# Nanobody design against a Firestonebacteria response regulatory domain

The target was a response regulatory domain-containing protein from Candidatus Firestonebacteria.

Target sequence: MKTILVVDDEENIRQLYSEAFKEEGYNVLLAATGTEGLEMASKNTVDLIILDIRLPDIDGLSVLEKLSRDNKKEVPPVILNSAYSGYENNSNVWLAEKYLIKSGDLEELKNTVKKIVERK

Starting nanobody, numbered sequentially along the chain: QVQLVESGGGLVQAGGSLRLSCAASGSDLSDYGVGWYRQAPGKQRELVAAISRGDRTGYADSVKGRFTLSRDNAKNTVYLQMNSLKPEDTAVYYCNVRSDGNYWGQGTQVTVSS

Structure prediction before any mutation:
């Protein structure tokens, strides 16, 4: 069973995402802040991270940077889930899997998650 | 303090459409996401759709493809467009903001006749 970590500060979004991905057969971990997301990624085996860029404590790009500096050898694939364009040229985006969900659409996100986790 | 008022409910025949509104006062909805819940008689309140402050959206499987969220920041309002309505969509619909507190509107009744 693949484990997905959702890092998003919107409780209703986390609930919908959790229900949707559990329905697809994933184990789901939830974090409301970037710091909580880092802690969960450190303490758990996570197969994929869905990461909001705008978080209340630190931005998601800083989360990516901190993940890459962890003593753990492998950063799981990361999908940046943002309706904003313009992040494609940020150097920290290169630390994620090359998936940026610009639509903000859960169905596109579900399809992208499946594509990534089934490759592995 | 966030105060939320739902409107736009009513009686509609199956296959019809309604647009619900969630208008806020006391705070700017552009700073918050909105969840739409519904509660049918004798059932638990269920989350059917949500939009984040960054306009990320999600829908429960029971409503995907039929319900669409949108936001009008000039009116401080979030809309739920409900198309192809079915009798099982009959419920009281509530909008919800979860921020420094948990805020609910009073609800608006949607009744879909067959």
């Amino acid at each position: 069973m693949k484990t997905i970590l959702v890092v998003d500060d919107e409780e209703n979004i986390r609930q919908l995402y959790s229900e949707a991905f559990k329905e697809e057969g994933y184990n789901v971990l939830l974090a409301a802040t970037g710091t909580e997301g880092l802690e969960m990624a450190s303490k758990n085996t996570v197969d994929l991270i869905i990461l909001d860029i705008r978080l209340p404590d630190i931005d998601g790009l800083s989360v990516l940077e901190k993940l890459s500096r962890d003593n753990k050898k492998e950063v799981p694939p990361v999908i940046l889930n943002s309706a904003y364009s313009g992040y494609e040229n940020n150097s920290n985006v290169w630390l994620a899997e090359k998936y940026l969900i610009k639509s903000g659409d859960l169905e596109e996100l579900k399809n992208t998650v499946k594509k990534i986790v089934e490759r592995k | 303090q966030v105060q939320l008022v739902e409107s736009g409910g009513g009686l509609v025949q199956a296959g019809g459409s309604l647009r619900l509104s969630c208008a806020a006062s006391g705070s700017d909805l552009s700073d918050y996401g909105v969840g739409w819940y519904r509660q049918a008689p004798g059932k638990q309140r269920e989350l059917v759709a949500a939009i984040s402050r960054g306009d990320r959206t999600g829908y429960a499987d029971s409503v995907k493809g039929r319900f669409t969220l949108s936001r009008d920041n000039a009116k401080n309002t979030v809309y739920l467009q409900m198309n192809s309505l079915k009798p099982e969509d009959t419920a009281v619909y509530y909008c919800n903001v979860r921020s420094d507190g948990n805020y609910w509107g009073q609800g608006t009744q949607v009744t879909v006749s067959s």

All structures and binding effects here were computed rather than measured.

## CDR2 and CDR1 at the margins

Trial 1 introduced I51Y in CDR2, and the variant was predicted to bind far worse than its parent, the starting design. I51 had only grazed target I13, yet with tyrosine there was no reliable model of the complex. The larger ring may have disturbed the nanobody's own packing, though the contacts did not show a cause.

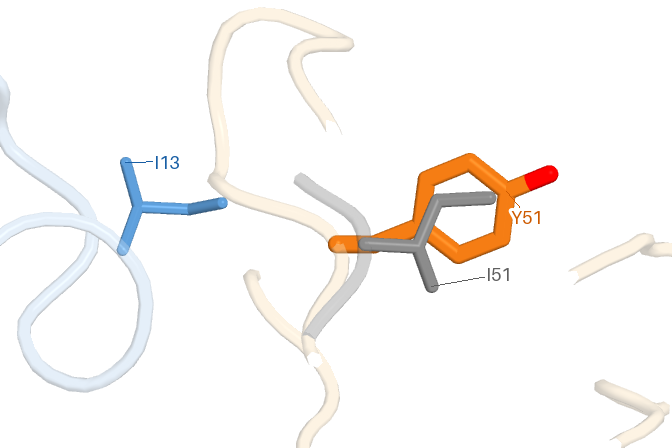
I51Y laid onto the parent's pose near target I13, with the old side chain gray, the new one orange and target residues blue. In every panel, a dashed line is a polar contact in that particular model; the text counts only contacts that most of the models share.

Trial 2 made D28I in CDR1, and the modelled interface was about as stable as before. Neither side chain kept steady contact with the target, which probably explained why trading a charge for a hydrophobic group mattered so little. The parent was retained.

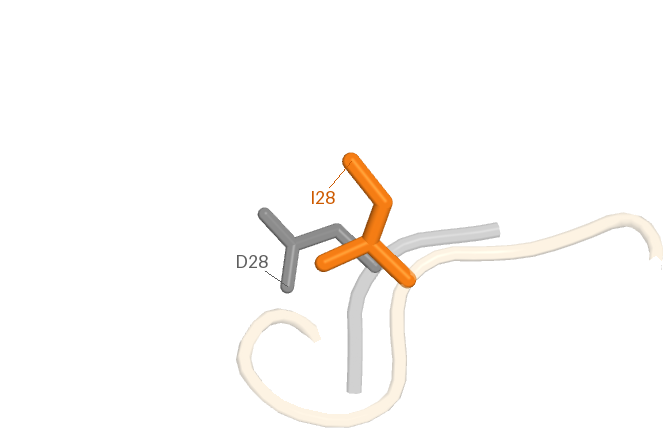
D28I, with no target residue close enough to draw.

## The charged positions of CDR2 and CDR3

Trial 3 built R56P and R98T into the parent, giving a far weaker predicted binder with no dependable pose. In CDR2, R56 had formed salt bridges with the target's strand residue D8 and loop residue D52, and packed against D52, N81 and G104. In CDR3, R98 had paired with target E11. Neither replacement could supply a positive charge, and proline also restricts the backbone, but the two effects could not be separated.

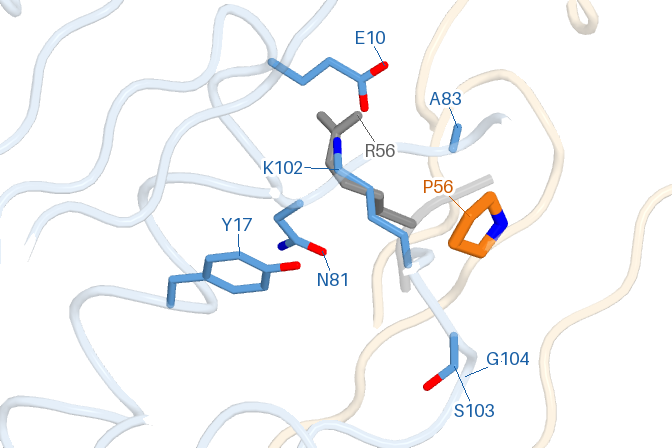
R56P, with target residues including N81, A83, K102 and G104.

Trial 4 tested N102D in CDR3, and this variant was predicted to bind better. Binder position 102 had no lasting target contact before or after, and binder S52 lost its packing against target E10, so the contacts did not explain the gain. N102D was carried forward.

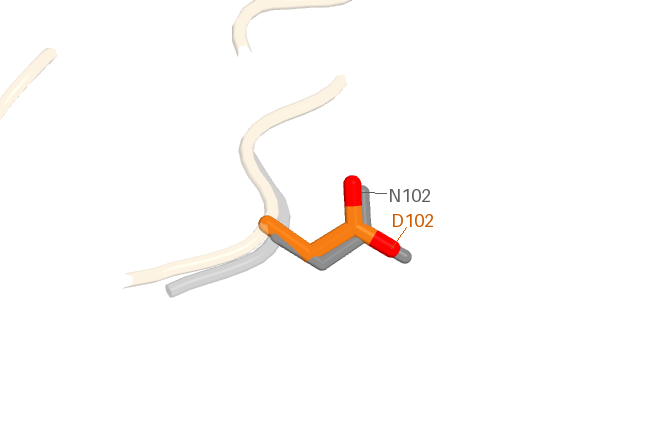
N102D, with no target residue near enough to be shown.

After R56Y in trial 5, the interface was predicted to be far less stable, and no convincing pose emerged. Tyrosine could not reproduce the arginine's salt bridges to target D8 and D52. As the only mutation, it suggested that this acidic site needed a cation, had little room for a ring, or both.

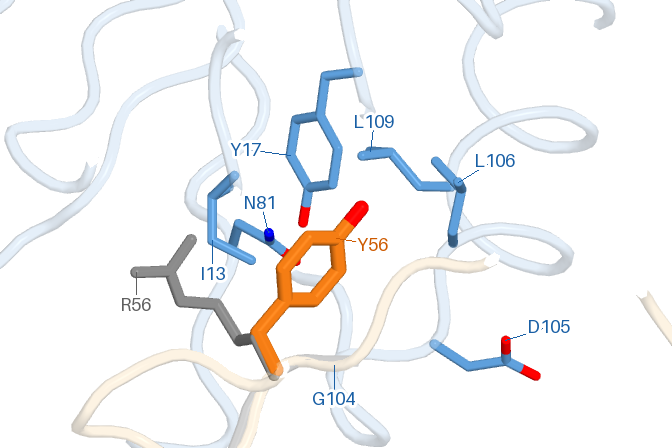
R56Y laid onto the parent's pose, with target residues including Y17, N81 and G104.

Trial 6 added A50H, R53N and R98K to the parent, and the result was a far weaker binder in the prediction, with its placement uncertain. Binder A50 had packed against target N12, and R98 had paired with E11. R53 in CDR2 had formed salt bridges with target D9 and E10 and a backbone hydrogen bond to E10, while lying against the like-charged target R54. Crowding at 50 and lost charge at 53 were both plausible causes, but neither was isolated.

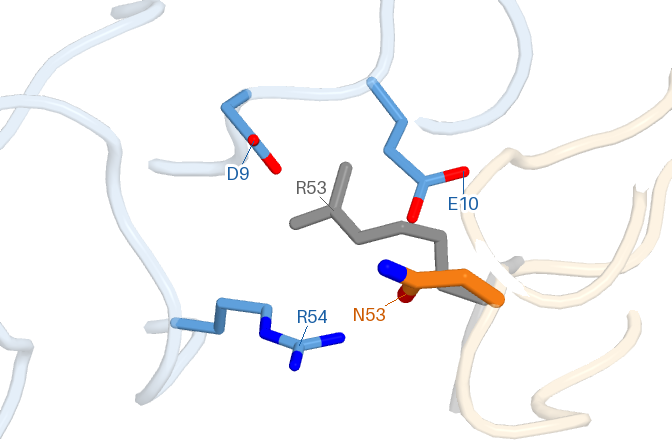
R53N laid onto the parent's pose beside target D9, E10 and R54.

Trial 7 made R53Y alone, and the variant was expected to bind far worse. The complex could not be modelled with confidence. Tyrosine removed the like-charge pairing with target R54, but also the attraction to D9 and E10. That attraction appeared to matter more, a reading that also fitted the trial containing R53N.

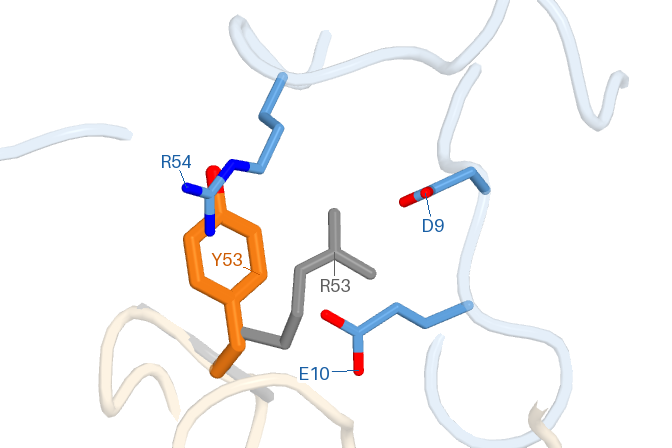
R53Y laid onto the parent's pose next to target D9, E10 and R54.

## Around the target's E10 and the E11–L16 helix

With G33S, I51N and N96S in trial 8, the predicted interface was far less stable and had no well-defined pose. In the parent, G33 of CDR1 and I51 had brushed target E10, while N96 of CDR3 had hydrogen-bonded to target N12. Serine may have been too short at 96 or an intrusion at 33, and asparagine made position 51 polar. Any of these could have contributed.

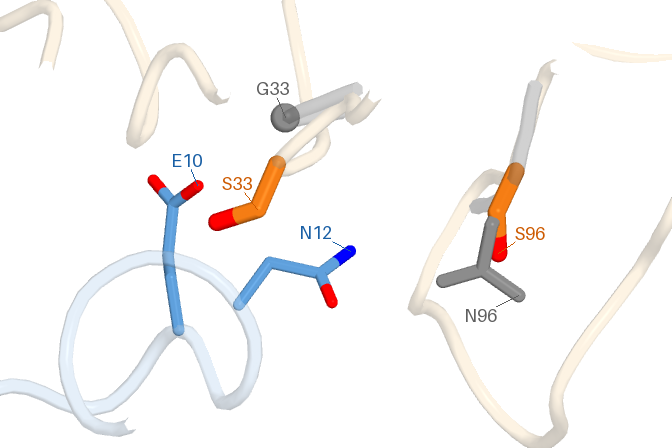
G33S and N96S laid onto the parent's pose, with target E10 and N12.

Trial 9 built Y59L and R98K into the parent and gave the stronger predicted binder. L59 in CDR2 touched target L16 and L106 only lightly, as the tyrosine had. K98 packed against target E11 and now also N12, although the arginine's salt bridge to E11 was gone. That bridge was therefore dispensable here, and lysine alone was unlikely to explain trial 6. Neither mutation could be credited separately, and both were kept.

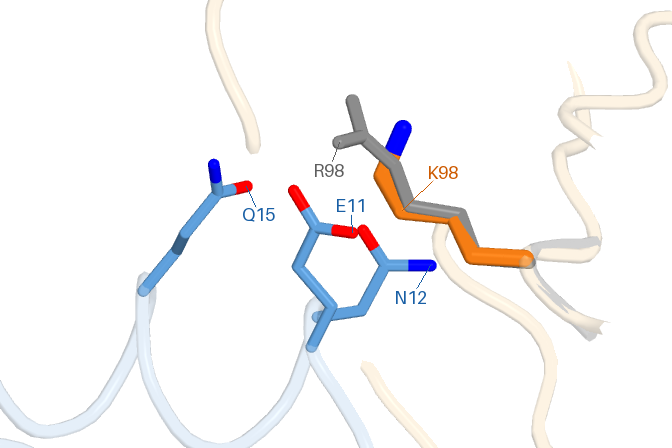
R98K beside target E11, N12 and Q15.

Trial 10 combined I51W, G58Y and K98H, and the variant was predicted to bind far worse, without a trustworthy pose. I51 had just reached target I13, G58 in CDR2 had skimmed L16 and L106, and K98 had lain against E11 and N12. Every replacement introduced a ring, so crowding was a reasonable guess, and tryptophan echoed the earlier tyrosine at 51.

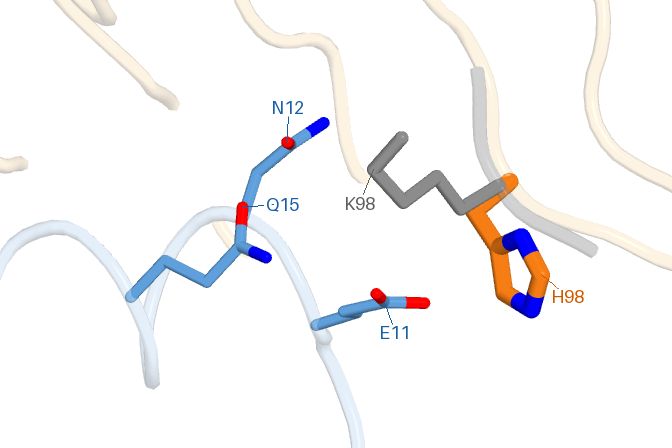
K98H laid onto the parent's pose near target E11, N12 and Q15.

Following G33S and S52R in trial 11, the interface was computed to be far less stable, and the binding mode was unresolved. The backbone of G33 had hydrogen-bonded to target E10, and binder S52 in CDR2 had packed against I13. Despite the acidic residues nearby, arginine may have been too long for this spot. G33S, also present in trial 8, was another candidate.

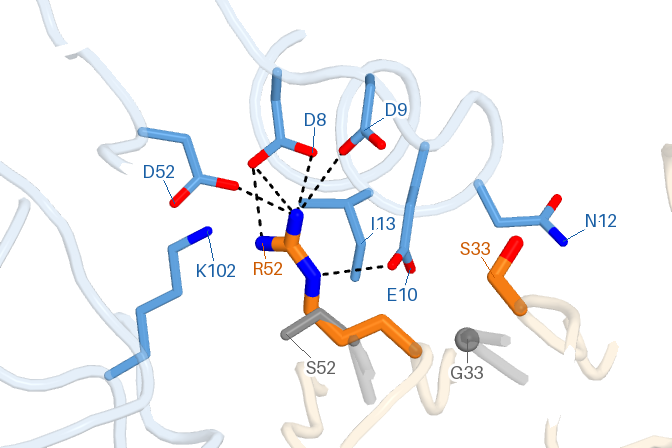
S52R and G33S, with target residues including D9, E10, N12 and I13.

Trial 12 put G35V and S52A on the parent, yielding a far weaker predicted binder that could not be placed reliably. G35 in CDR1 had made glancing contact with target N12, and binder S52 had rested on I13. Alanine added no bulk, so the cause may have been the missing hydroxyl or a valine crowding N12.

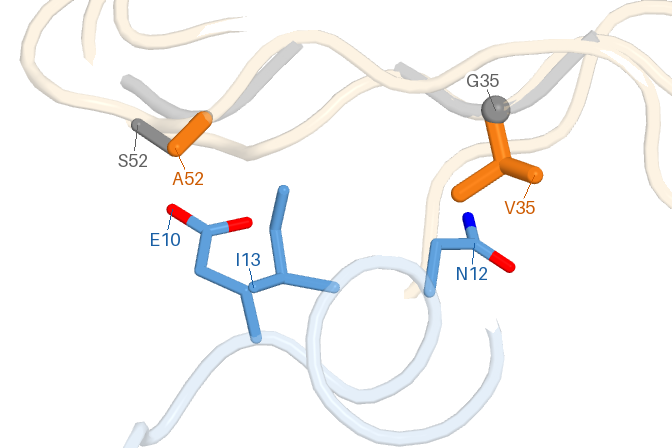
S52A and G35V laid onto the parent's pose, with target E10, N12 and I13.

## CDR2 between the helix and the K102–D105 loop

Trial 13 made S52Y, T57R and G58F, and the variant was predicted to bind far worse. No credible pose was found. Binder S52 had packed on target I13, T57 had lightly touched Y17 and G104 through L106, and G58 had sat near L16 and L106. All the replacements were much larger and may have held CDR2 away from the surface.

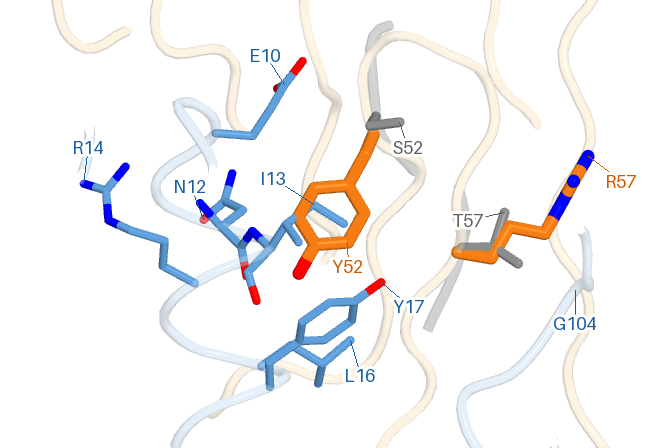
S52Y and T57R laid onto the parent's pose, with target residues including I13, L16, Y17 and G104.

After R56W, G58N and L59Y in trial 14, the modelled interface was far less stable and its geometry uncertain. R56 had bridged target D8 and D52 and packed against D52 and N81, whereas G58 and L59 had only fringed L16 and L106. Tyrosine at 59 had been compatible with a pose in earlier parents. Suspicion thus fell more on the neutral, bulky tryptophan, as with R56Y, or on losing the glycine.

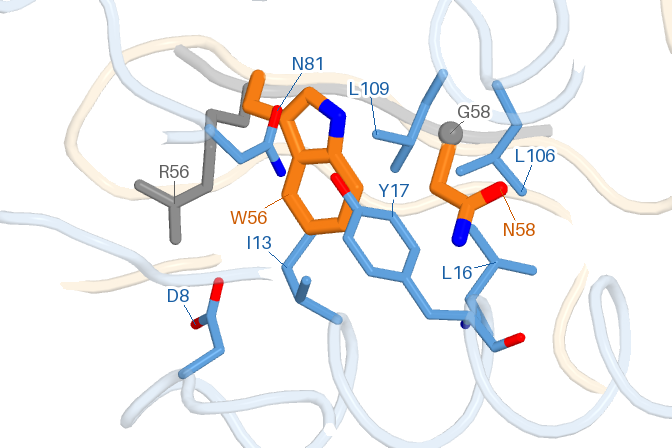
R56W and G58N laid onto the parent's pose, with target residues including D8, L16, N81 and L106.

Trial 15 built D28I, D55T and R56K into the parent, and the result was the stronger binder by prediction. K56 kept the salt bridges to target D8 and D52, and packed against G104 instead of D52 and N81. In CDR2, D55 had hardly reached target S103, whereas T55 packed against A83 and removed a negative charge near an acidic site. Elsewhere, binder A50 gained packing on L16, and framework L47 lost its packing on N12. Position 28 still had no steady contact and had been neutral in trial 2, so the CDR2 pair was the likelier source of the gain. All three mutations were carried forward.

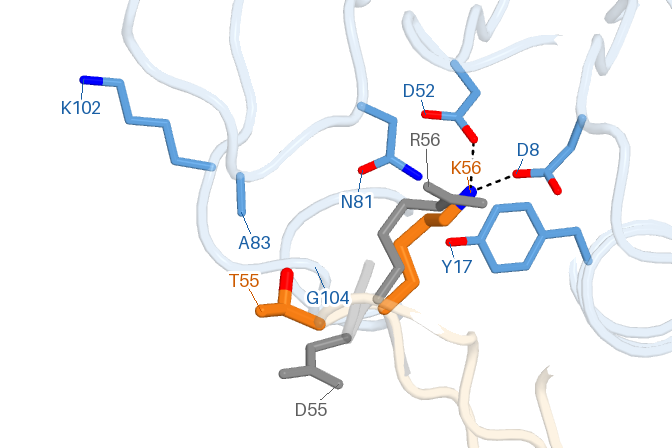
R56K and D55T, with target residues including D8, D52, A83 and G104.

Trial 16 tested A50L, and the variant was predicted to bind far worse, with no settled pose. The alanine had fitted against target N12 and L16. Leucine was also hydrophobic, so size was the probable problem, consistent with the histidine tried in trial 6. The parent was retained.

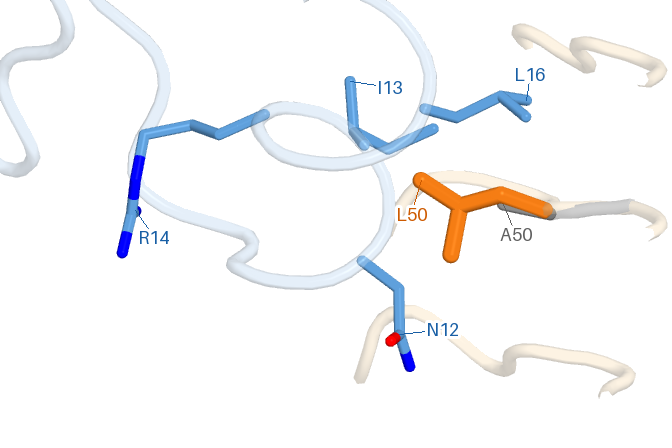
A50L laid onto the parent's pose, with target N12, I13, R14 and L16.

## The whole interface

The best design came from trial 15 and carried D28I, D55T, R56K, Y59L, R98K and N102D. It was predicted to bind far better than the start, with a confidently modelled interface.

Final sequence: QVQLVESGGGLVQAGGSLRLSCAASGSILSDYGVGWYRQAPGKQRELVAAISRGTKTGLADSVKGRFTLSRDNAKNTVYLQMNSLKPEDTAVYYCNVKSDGDYWGQGTQVTVSS

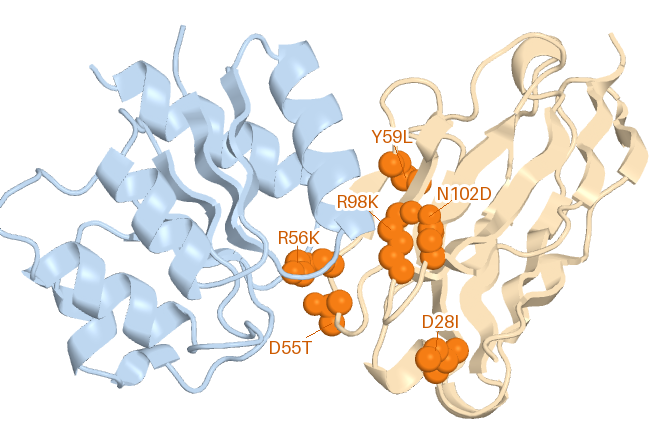
The final complex, with the target pale blue, the binder pale orange and side chains that differ from the start as orange spheres.

The predictions favored positive charge in CDR2 facing the target's acidic cluster: arginine at binder 53 for D9 and E10, and lysine or arginine at 56 for D8 and D52. Against the target helix, they favored compact residues, with alanine at 50 on N12 and L16 and serine at 52 on I13. Threonine at 55 against A83 and lysine at 98 against E11 and N12 belonged to improved designs, though neither was tested alone.

The favored pose also kept hydrogen bonds from the G33 backbone to target E10, from Y37 and N96 to N12, and between the T57 backbone and those of G104 and L106. In the framework, L47 packed on target Q15 and L16, while D61 and K64 paired with K110 and E107 despite like charges nearby. These framework residues were never varied.

The predictions argued against neutral replacements at binder 53 or 56, extra bulk at 50, and aromatic rings at 51. They also favored keeping S52 and the glycines at 33, 35 and 58, although that evidence came only from combined mutations.